# Reshaping a minibinder against an L-PSP family endoribonuclease

The surface this binder covers is mostly helical. A helix near the target's N-terminus offers a mix of hydrophobic and polar side chains, while a second helical stretch and a nearby loop add charged groups. The target is an endoribonuclease L-PSP family protein from the fungal group leotiomyceta, and the binder is an 89-residue minibinder.

Target sequence: MAKYIQPSTILGQAYQMNGYSHAVVLPPNARLVIASGLPGFCEKKMGIVTASPRDQIIACFDNCDVALKAAGVTDGLQSAHKVHVFMTDVKDEPTVMAVWKEKYPDHRPTWMGLGVSALCAPGMIIEIQVEAHVVPGSEGKL

Starting binder: HNGGPASEQEVKDLLEAMAAAFMNPKKTFGEKLSLLDDLPDAAARNPKGAIRVLKRFLRETSHKNSKAAKELRKLVRAILKEAEELDRQ

Predicted complex (target, then binder):
């Protein structure tokens, strides 16, 4: 099982309080599952969700969850140990964290949030890349 | 005091601002870290005063048992540890 590390330092405790871990140590036989950076695209709308920043953020996390599950991470984002968030406006960060905490209130992955000048398509305000792991032989057990 | 030791009221005000920011779900992490930097710096300028203020905060909040309140006290204890180390010098 992955071990999430919170040092007793000031910065380590600040990270924990904001919903992050300072580091993660994977099991020795973990296989990495690395998703692409994914946008807040909705299949039914055939485009980027633009109704609100919150709706696009939810769509973005949902796409990350789909990617991990398709790659064999049965629990999807609940098992993500690394989350990188790219925003065109850092004022959206609290909304990203609110959506995450609503879905995964006890999960503190390693985290990076960055403000960027632009993303690759019109209407994109966020792109998220996640990493998870599987331990061979544990996922198939009945 | 310009260029002098931080007052206990200065430490108290910074502690309350930091605590309010960390409890506010609408603050960015950058905003929270900005307030956090001020408090350890003020504590370094007056370790004895900071120890008194930080210990009082921990006592006055000891009855609050939410996950957020417990985590805030862990952050405050980390700052207290640093202030105690500086005072021993």
């Amino acid at each position: 099982m992955a071990k999430y590390i919170q040092p007793s330092t000031i910065l380590g405790q600040a990270y924990q309080m904001n919903g992050y871990s300072h580091a993660v140590v994977l099991p020795p036989n973990a296989r990495l599952v690395i998703a692409s950076g994914l946008p807040g695209f909705c299949e039914k709308k055939m485009g980027i969700v633009t109704a609100s920043p919150r709706d696009q953020i939810i769509a973005c996390f949902d796409n990350c969850d789909v990617a991990l599950k398709a790659a064999g991470v049965t629990d999807g984002l609940q098992s993500a140990h690394k989350v990188h968030v790219f925003m065109t406006d850092v004022k959206d960060e609290p909304t990203v964290m609110a959506v995450w905490k609503e879905k995964y209130p006890d999960h503190r992955p390693t985290w990076m949030g960055l403000g960027v000048s632009a993303l690759c398509a019109p209407g994109m305000i966020i792109e998220i890349q996640v990493e998870a792991h599987v331990v061979p032989g544990s996922e198939g057990k009945l | 005091h310009n260029g002098g030791p931080a007052s206990e009221q200065e430490v108290k005000d910074l502690l309350e601002a930091m605590a309010a920011a960390f409890m506010n779900p609408k603050k960015t992490f950058g905003e929270k870290l900005s307030l956090l930097d001020d408090l350890p710096d003020a504590a370094a300028r007056n370790p004895k005063g900071a120890i008194r203020v930080l210990k009082r905060f921990l006592r006055e909040t000891s009855h609050k048992n939410s996950k957020a309140a417990k985590e805030l006290r862990k952050l405050v204890r980390a700052i207290l540890k640093e202030a105690e180390e500086l005072d021993r010098q």

Every structure and outcome here is computed rather than measured, with each effect judged by comparing predicted interfaces. Each variant makes one swap in the best design so far, and that swap is carried forward only if predicted binding improves.

## Along the target's N-terminal helix

F22→W, in the binder's first helix, is predicted to make a looser binder than the starting design. Phenylalanine rests against target A14 and M17. Tryptophan keeps both contacts, and binder E71 gains one with M17, so lost contacts do not explain the result. The larger ring may simply fit less comfortably, and F22 stays.

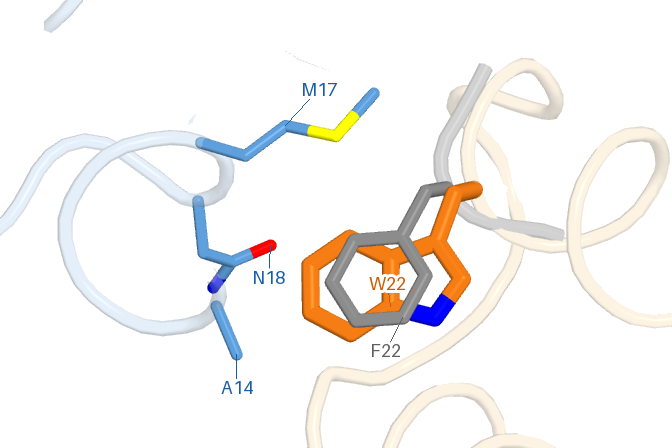
Binder swap F22→W, with the old side chain in gray, the new one in orange, and target A14, M17 and N18 in blue. In every panel, a dashed line is a polar contact in that particular model; the discussion ignores those that don't recur across predictions.

Comparing A78→Y with the starting design, the predicted advantage goes to the variant. Alanine, in the binder's fourth helix, reaches only target I10, whereas tyrosine spreads across S8, T9, I10 and Q13. Nearby, binder E71 gains a backbone hydrogen bond to target Q13 and a contact with M17, although binder L75 loses touch with target A14. The broad ring probably covers surface that a methyl group leaves bare. This variant becomes the best design so far.

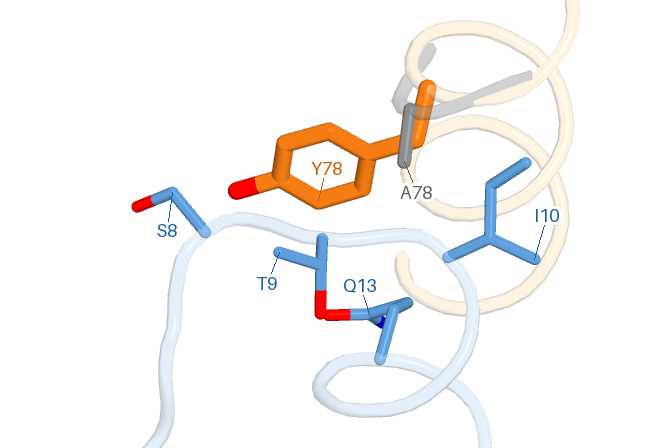
Binder swap A78→Y beside target S8, T9, I10 and Q13.

## The binder's fourth helix

After K67→R, the binder likely binds as before. Either side chain forms a salt bridge with target D106 while sitting close to the positive charge of target R108. The swap preserves both the attraction and the repulsion, which may be why little changes. K67 is retained.

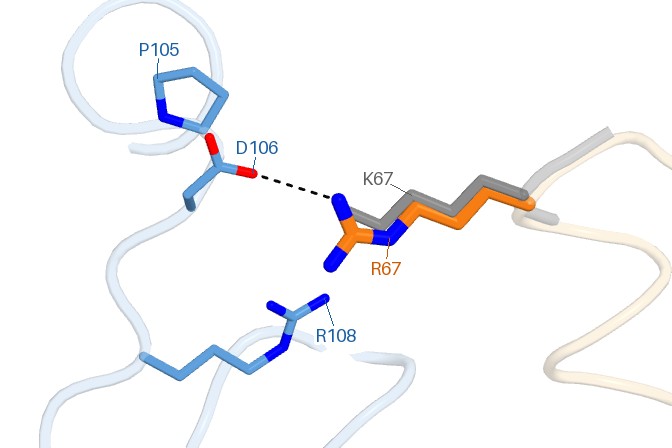
Binder swap K67→R near target P105, D106 and R108.

The modelled effect of L75→Y is a large drop in target engagement. Leucine nestles among target I10, Q13 and M17, but with tyrosine the binder cannot be placed reliably on the target. There are thus no new contacts to interpret, though a rigid ring plausibly needs more room than this site offers. L75 stays.

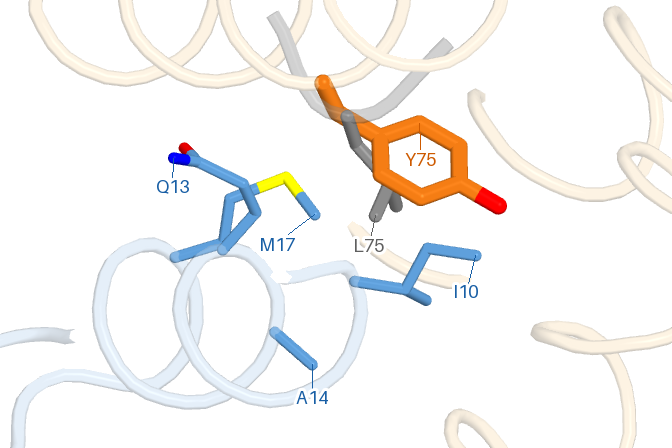
Binder swap L75→Y with target I10, Q13, A14 and M17.

E82→D is expected to make the binder neither tighter nor looser than the best design so far. Glutamate only grazes target I10, as does the shorter aspartate. With the same charge and so little contact, there seems little to gain or lose, and the swap is set aside.

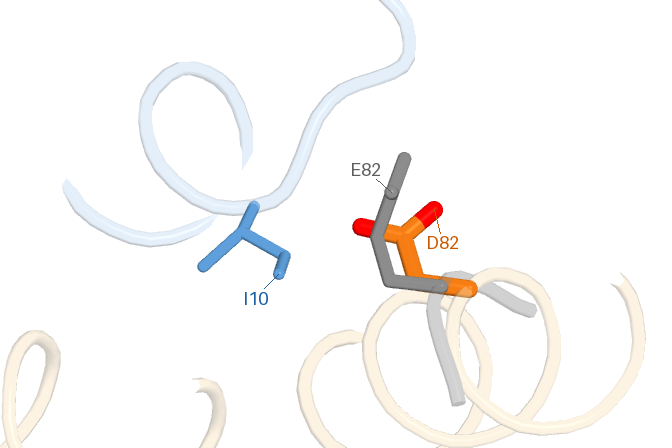
Binder swap E82→D next to target I10.

Between L75→I and the best design so far, predicted binding strongly favors the latter. Isoleucine keeps the contact with target Q13 but loses I10 and M17, and binder E71 loses its backbone hydrogen bond to Q13. The two side chains are equal in size, but isoleucine branches closer to the backbone. This suggests that shape matters here as well as hydrophobicity.

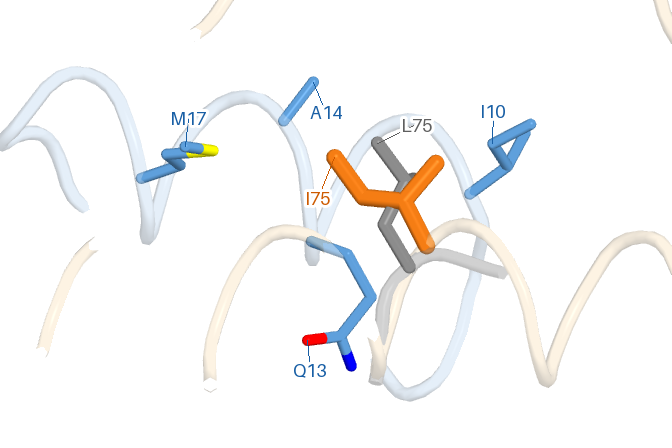
Binder swap L75→I with target I10, Q13, A14 and M17.

After L75→F, the binder likely binds far more loosely. In place of leucine's fit against target I10, Q13 and M17, the prediction offers no trustworthy arrangement of the complex. Phenylalanine lacks tyrosine's hydroxyl, so the bulky ring they share is the likelier problem. Leucine is kept.

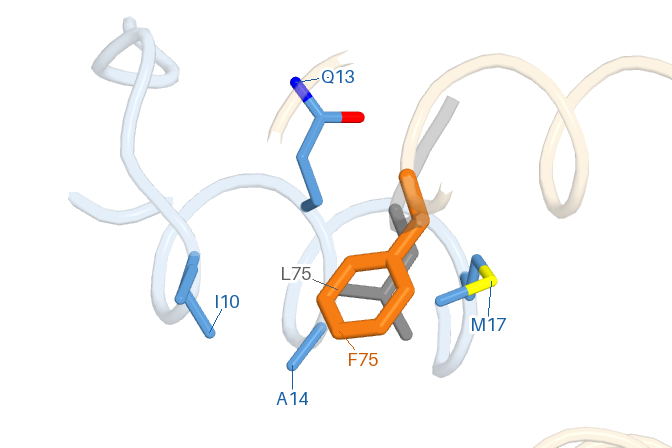
Binder swap L75→F with target I10, Q13, A14 and M17.

## The binder loop beside target P94

K27→L leaves predicted target engagement comparable to that of the best design so far. This loop lysine just brushes target P94, and leucine makes similarly faint contact with E93 and P94. A hydrophobic side chain generally helps when it becomes buried, and this one appears too peripheral. The swap is not kept.

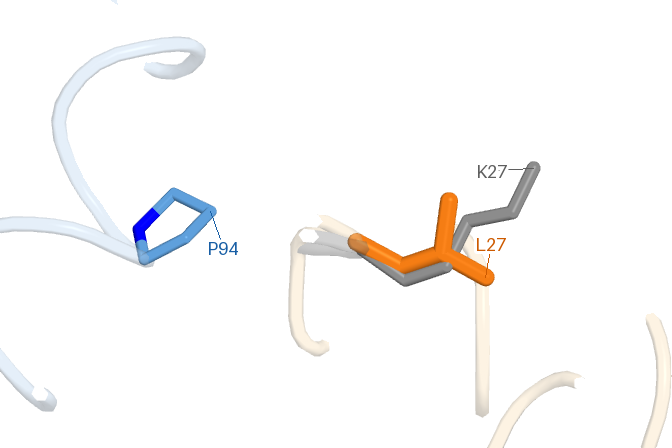
Binder swap K27→L near target P94.

T28→N likely makes the binder looser than the best design so far. Threonine leans on target P94, and asparagine touches both P94 and E93, so the contacts alone do not explain the decline. Perhaps threonine's methyl group suits the nonpolar proline ring better than an amide does. T28 remains.

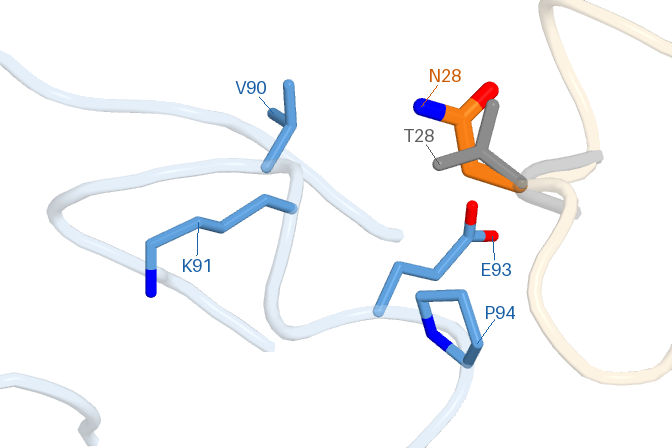
Binder swap T28→N with target V90, K91, E93 and P94.

K26→S against the best design so far is a tie in computed binding. Lysine and serine both lie at the very edge of contact with target P94. Removing the long, charged side chain has no evident cost, suggesting that it contributes little to the interface. Without a gain, K26 stays.

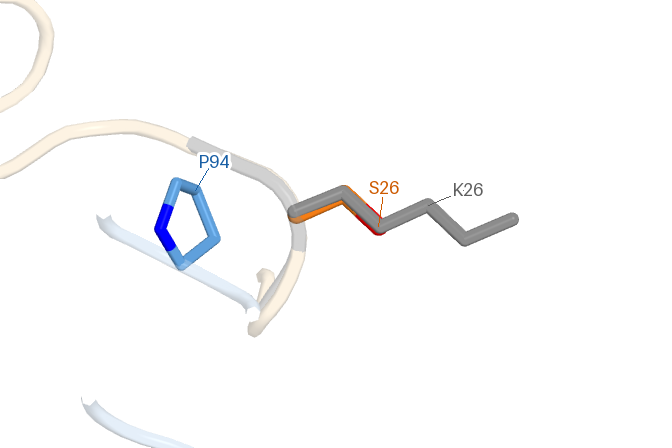
Binder swap K26→S near target P94.

After K26→R, predicted binding is again about the same. Arginine keeps the positive charge and offers more hydrogen-bond donors, yet like lysine it only skims target P94. Neither a smaller nor a larger side chain finds a useful partner from here, and the design is unchanged.

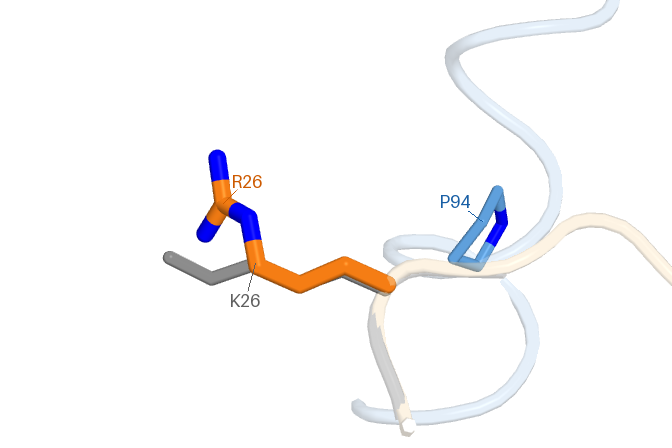
Binder swap K26→R near target P94.

## Around target A14

F29→Q, in the binder's second helix, reduces modelled target engagement. Phenylalanine lies against target A14, Y15, N18 and Y20, with a backbone hydrogen bond to E93. Glutamine keeps that bond, touches target N18, Y20 and E93, and adds a hydrogen bond to the backbone of N18. However, it gives up A14 and Y15, and binder K32 loses its hydrogen bond to N18. The new polar contact apparently cannot repay those losses, so F29 stays.

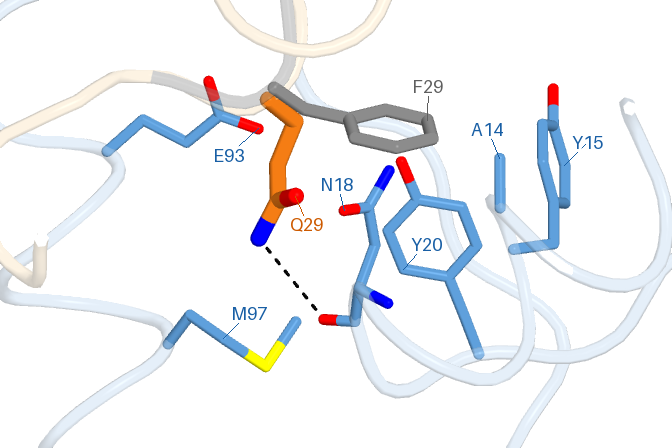
Binder swap F29→Q among target A14, Y15, N18, Y20, E93 and M97.

F22→Y is predicted to give a looser binder than the best design so far. Tyrosine still meets target M17 but loses phenylalanine's contact with A14. Its added hydroxyl may be hard to accommodate against these nonpolar side chains. Together with the tryptophan variant, this suggests that the site has little room beyond the phenylalanine, which is kept.

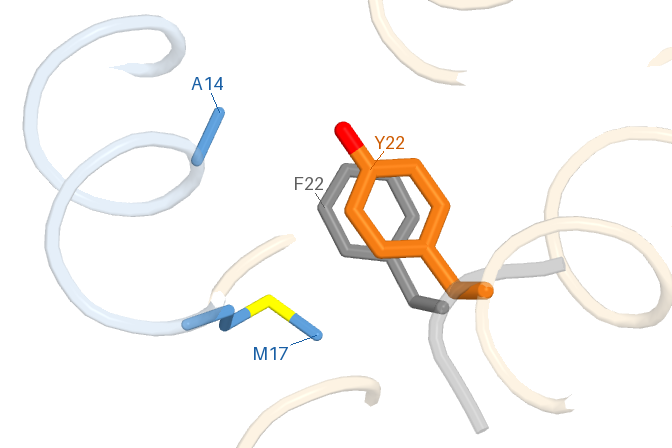
Binder swap F22→Y beside target A14 and M17.

With F29→L, the predicted advantage lies heavily with the best design so far. Leucine retains target Y15, N18 and Y20 and the backbone hydrogen bond to E93, but no longer reaches A14. Both replacements for binder F29 lose that contact, suggesting that the flat ring's reach matters. The contacts do not explain why leucine costs more than glutamine.

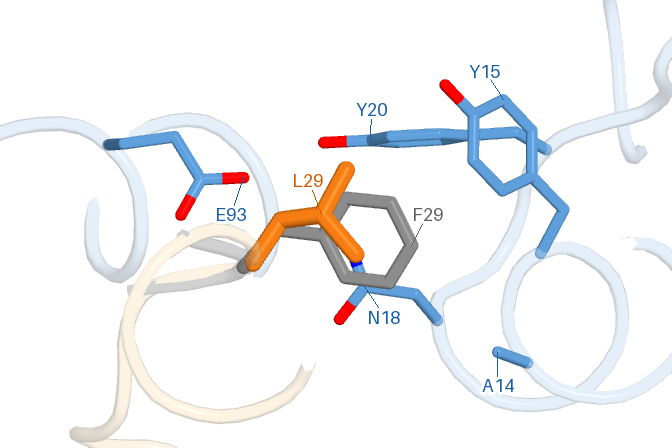
Binder swap F29→L among target A14, Y15, N18, Y20 and E93.

## Around target I10

After E82→Q, the binder is expected to hold the target much as before. Neutral glutamine settles against target I10, which glutamate hardly reaches. A closer contact does not necessarily make a better interface, and the swap is not carried forward.

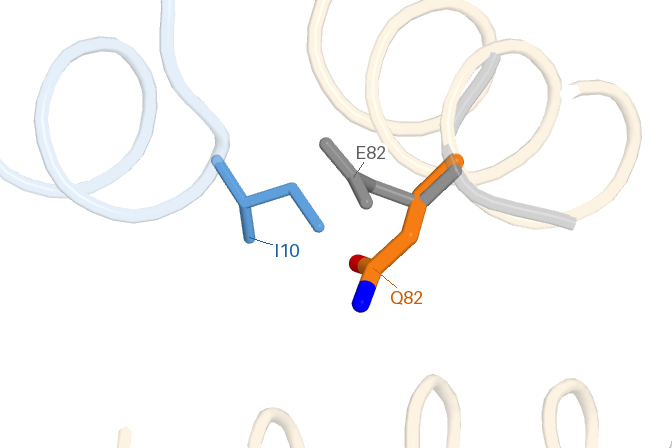
Binder swap E82→Q next to target I10.

P40→T, in the binder's second helix, improves predicted target engagement. In the best design so far, proline makes only glancing contact with target I10, and threonine does the same, so these contacts do not explain the gain. Replacing proline frees the backbone from its ring, which might let neighboring residues settle differently. This variant, carrying both Y78 and T40, becomes the best design so far.

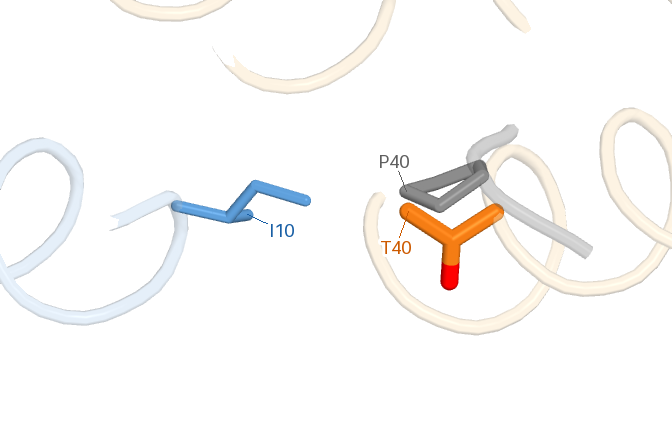
Binder swap P40→T next to target I10.

L75→V likely makes the binder much looser than this new best design. Valine keeps target Q13 but loses I10 and M17. Binder E71 also loses its backbone hydrogen bond to target Q13, and binder E82 loses the contact it now makes with target I10. Like isoleucine, valine branches near the backbone and probably cannot span the site as leucine does. L75 stays.

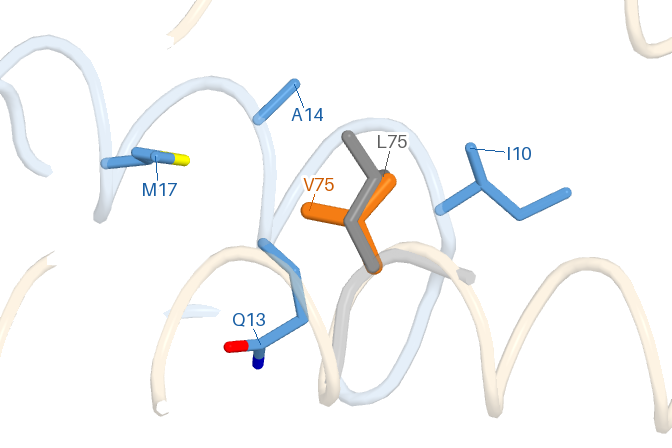
Binder swap L75→V with target I10, Q13, A14 and M17.

## The interface as a whole

The best design overall carries A78→Y and P40→T. It is predicted to bind far better than the starting design, and its interface is modelled with confidence.

Final binder: HNGGPASEQEVKDLLEAMAAAFMNPKKTFGEKLSLLDDLTDAAARNPKGAIRVLKRFLRETSHKNSKAAKELRKLVRYILKEAEELDRQ

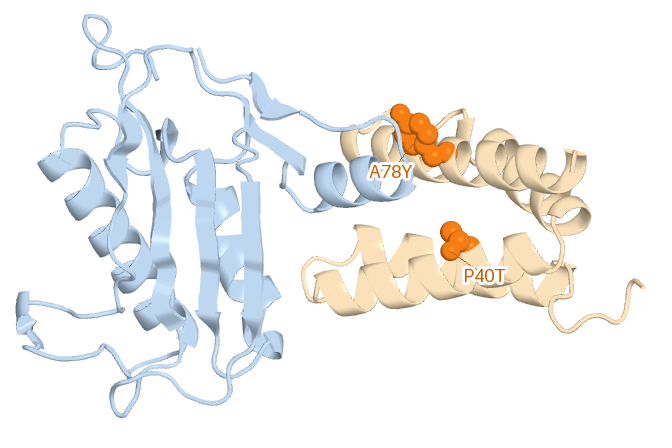
The final complex, with the target in pale blue, the binder in pale orange, and the changed binder side chains T40 and Y78 as orange spheres.

The predictions favor closely fitted hydrophobic side chains along the target's N-terminal helix. On the binder, that means leucine at 75 against target I10, Q13 and M17, phenylalanine at 22 against target A14 and M17, and phenylalanine at 29 against target A14, Y15, N18 and Y20. Tyrosine at binder position 78 extends the covered surface to target S8 and T9, and in the final model it hydrogen-bonds to S8. Threonine is favored over asparagine at binder position 28 and over proline at 40, for less certain reasons.

The swaps tried at binder positions 26, 27, 67 and 82 make little predicted difference. What the predictions advise against is enlarging the ring at 22, removing the ring at 29, or replacing leucine at 75 with an aromatic side chain or one that branches near the backbone.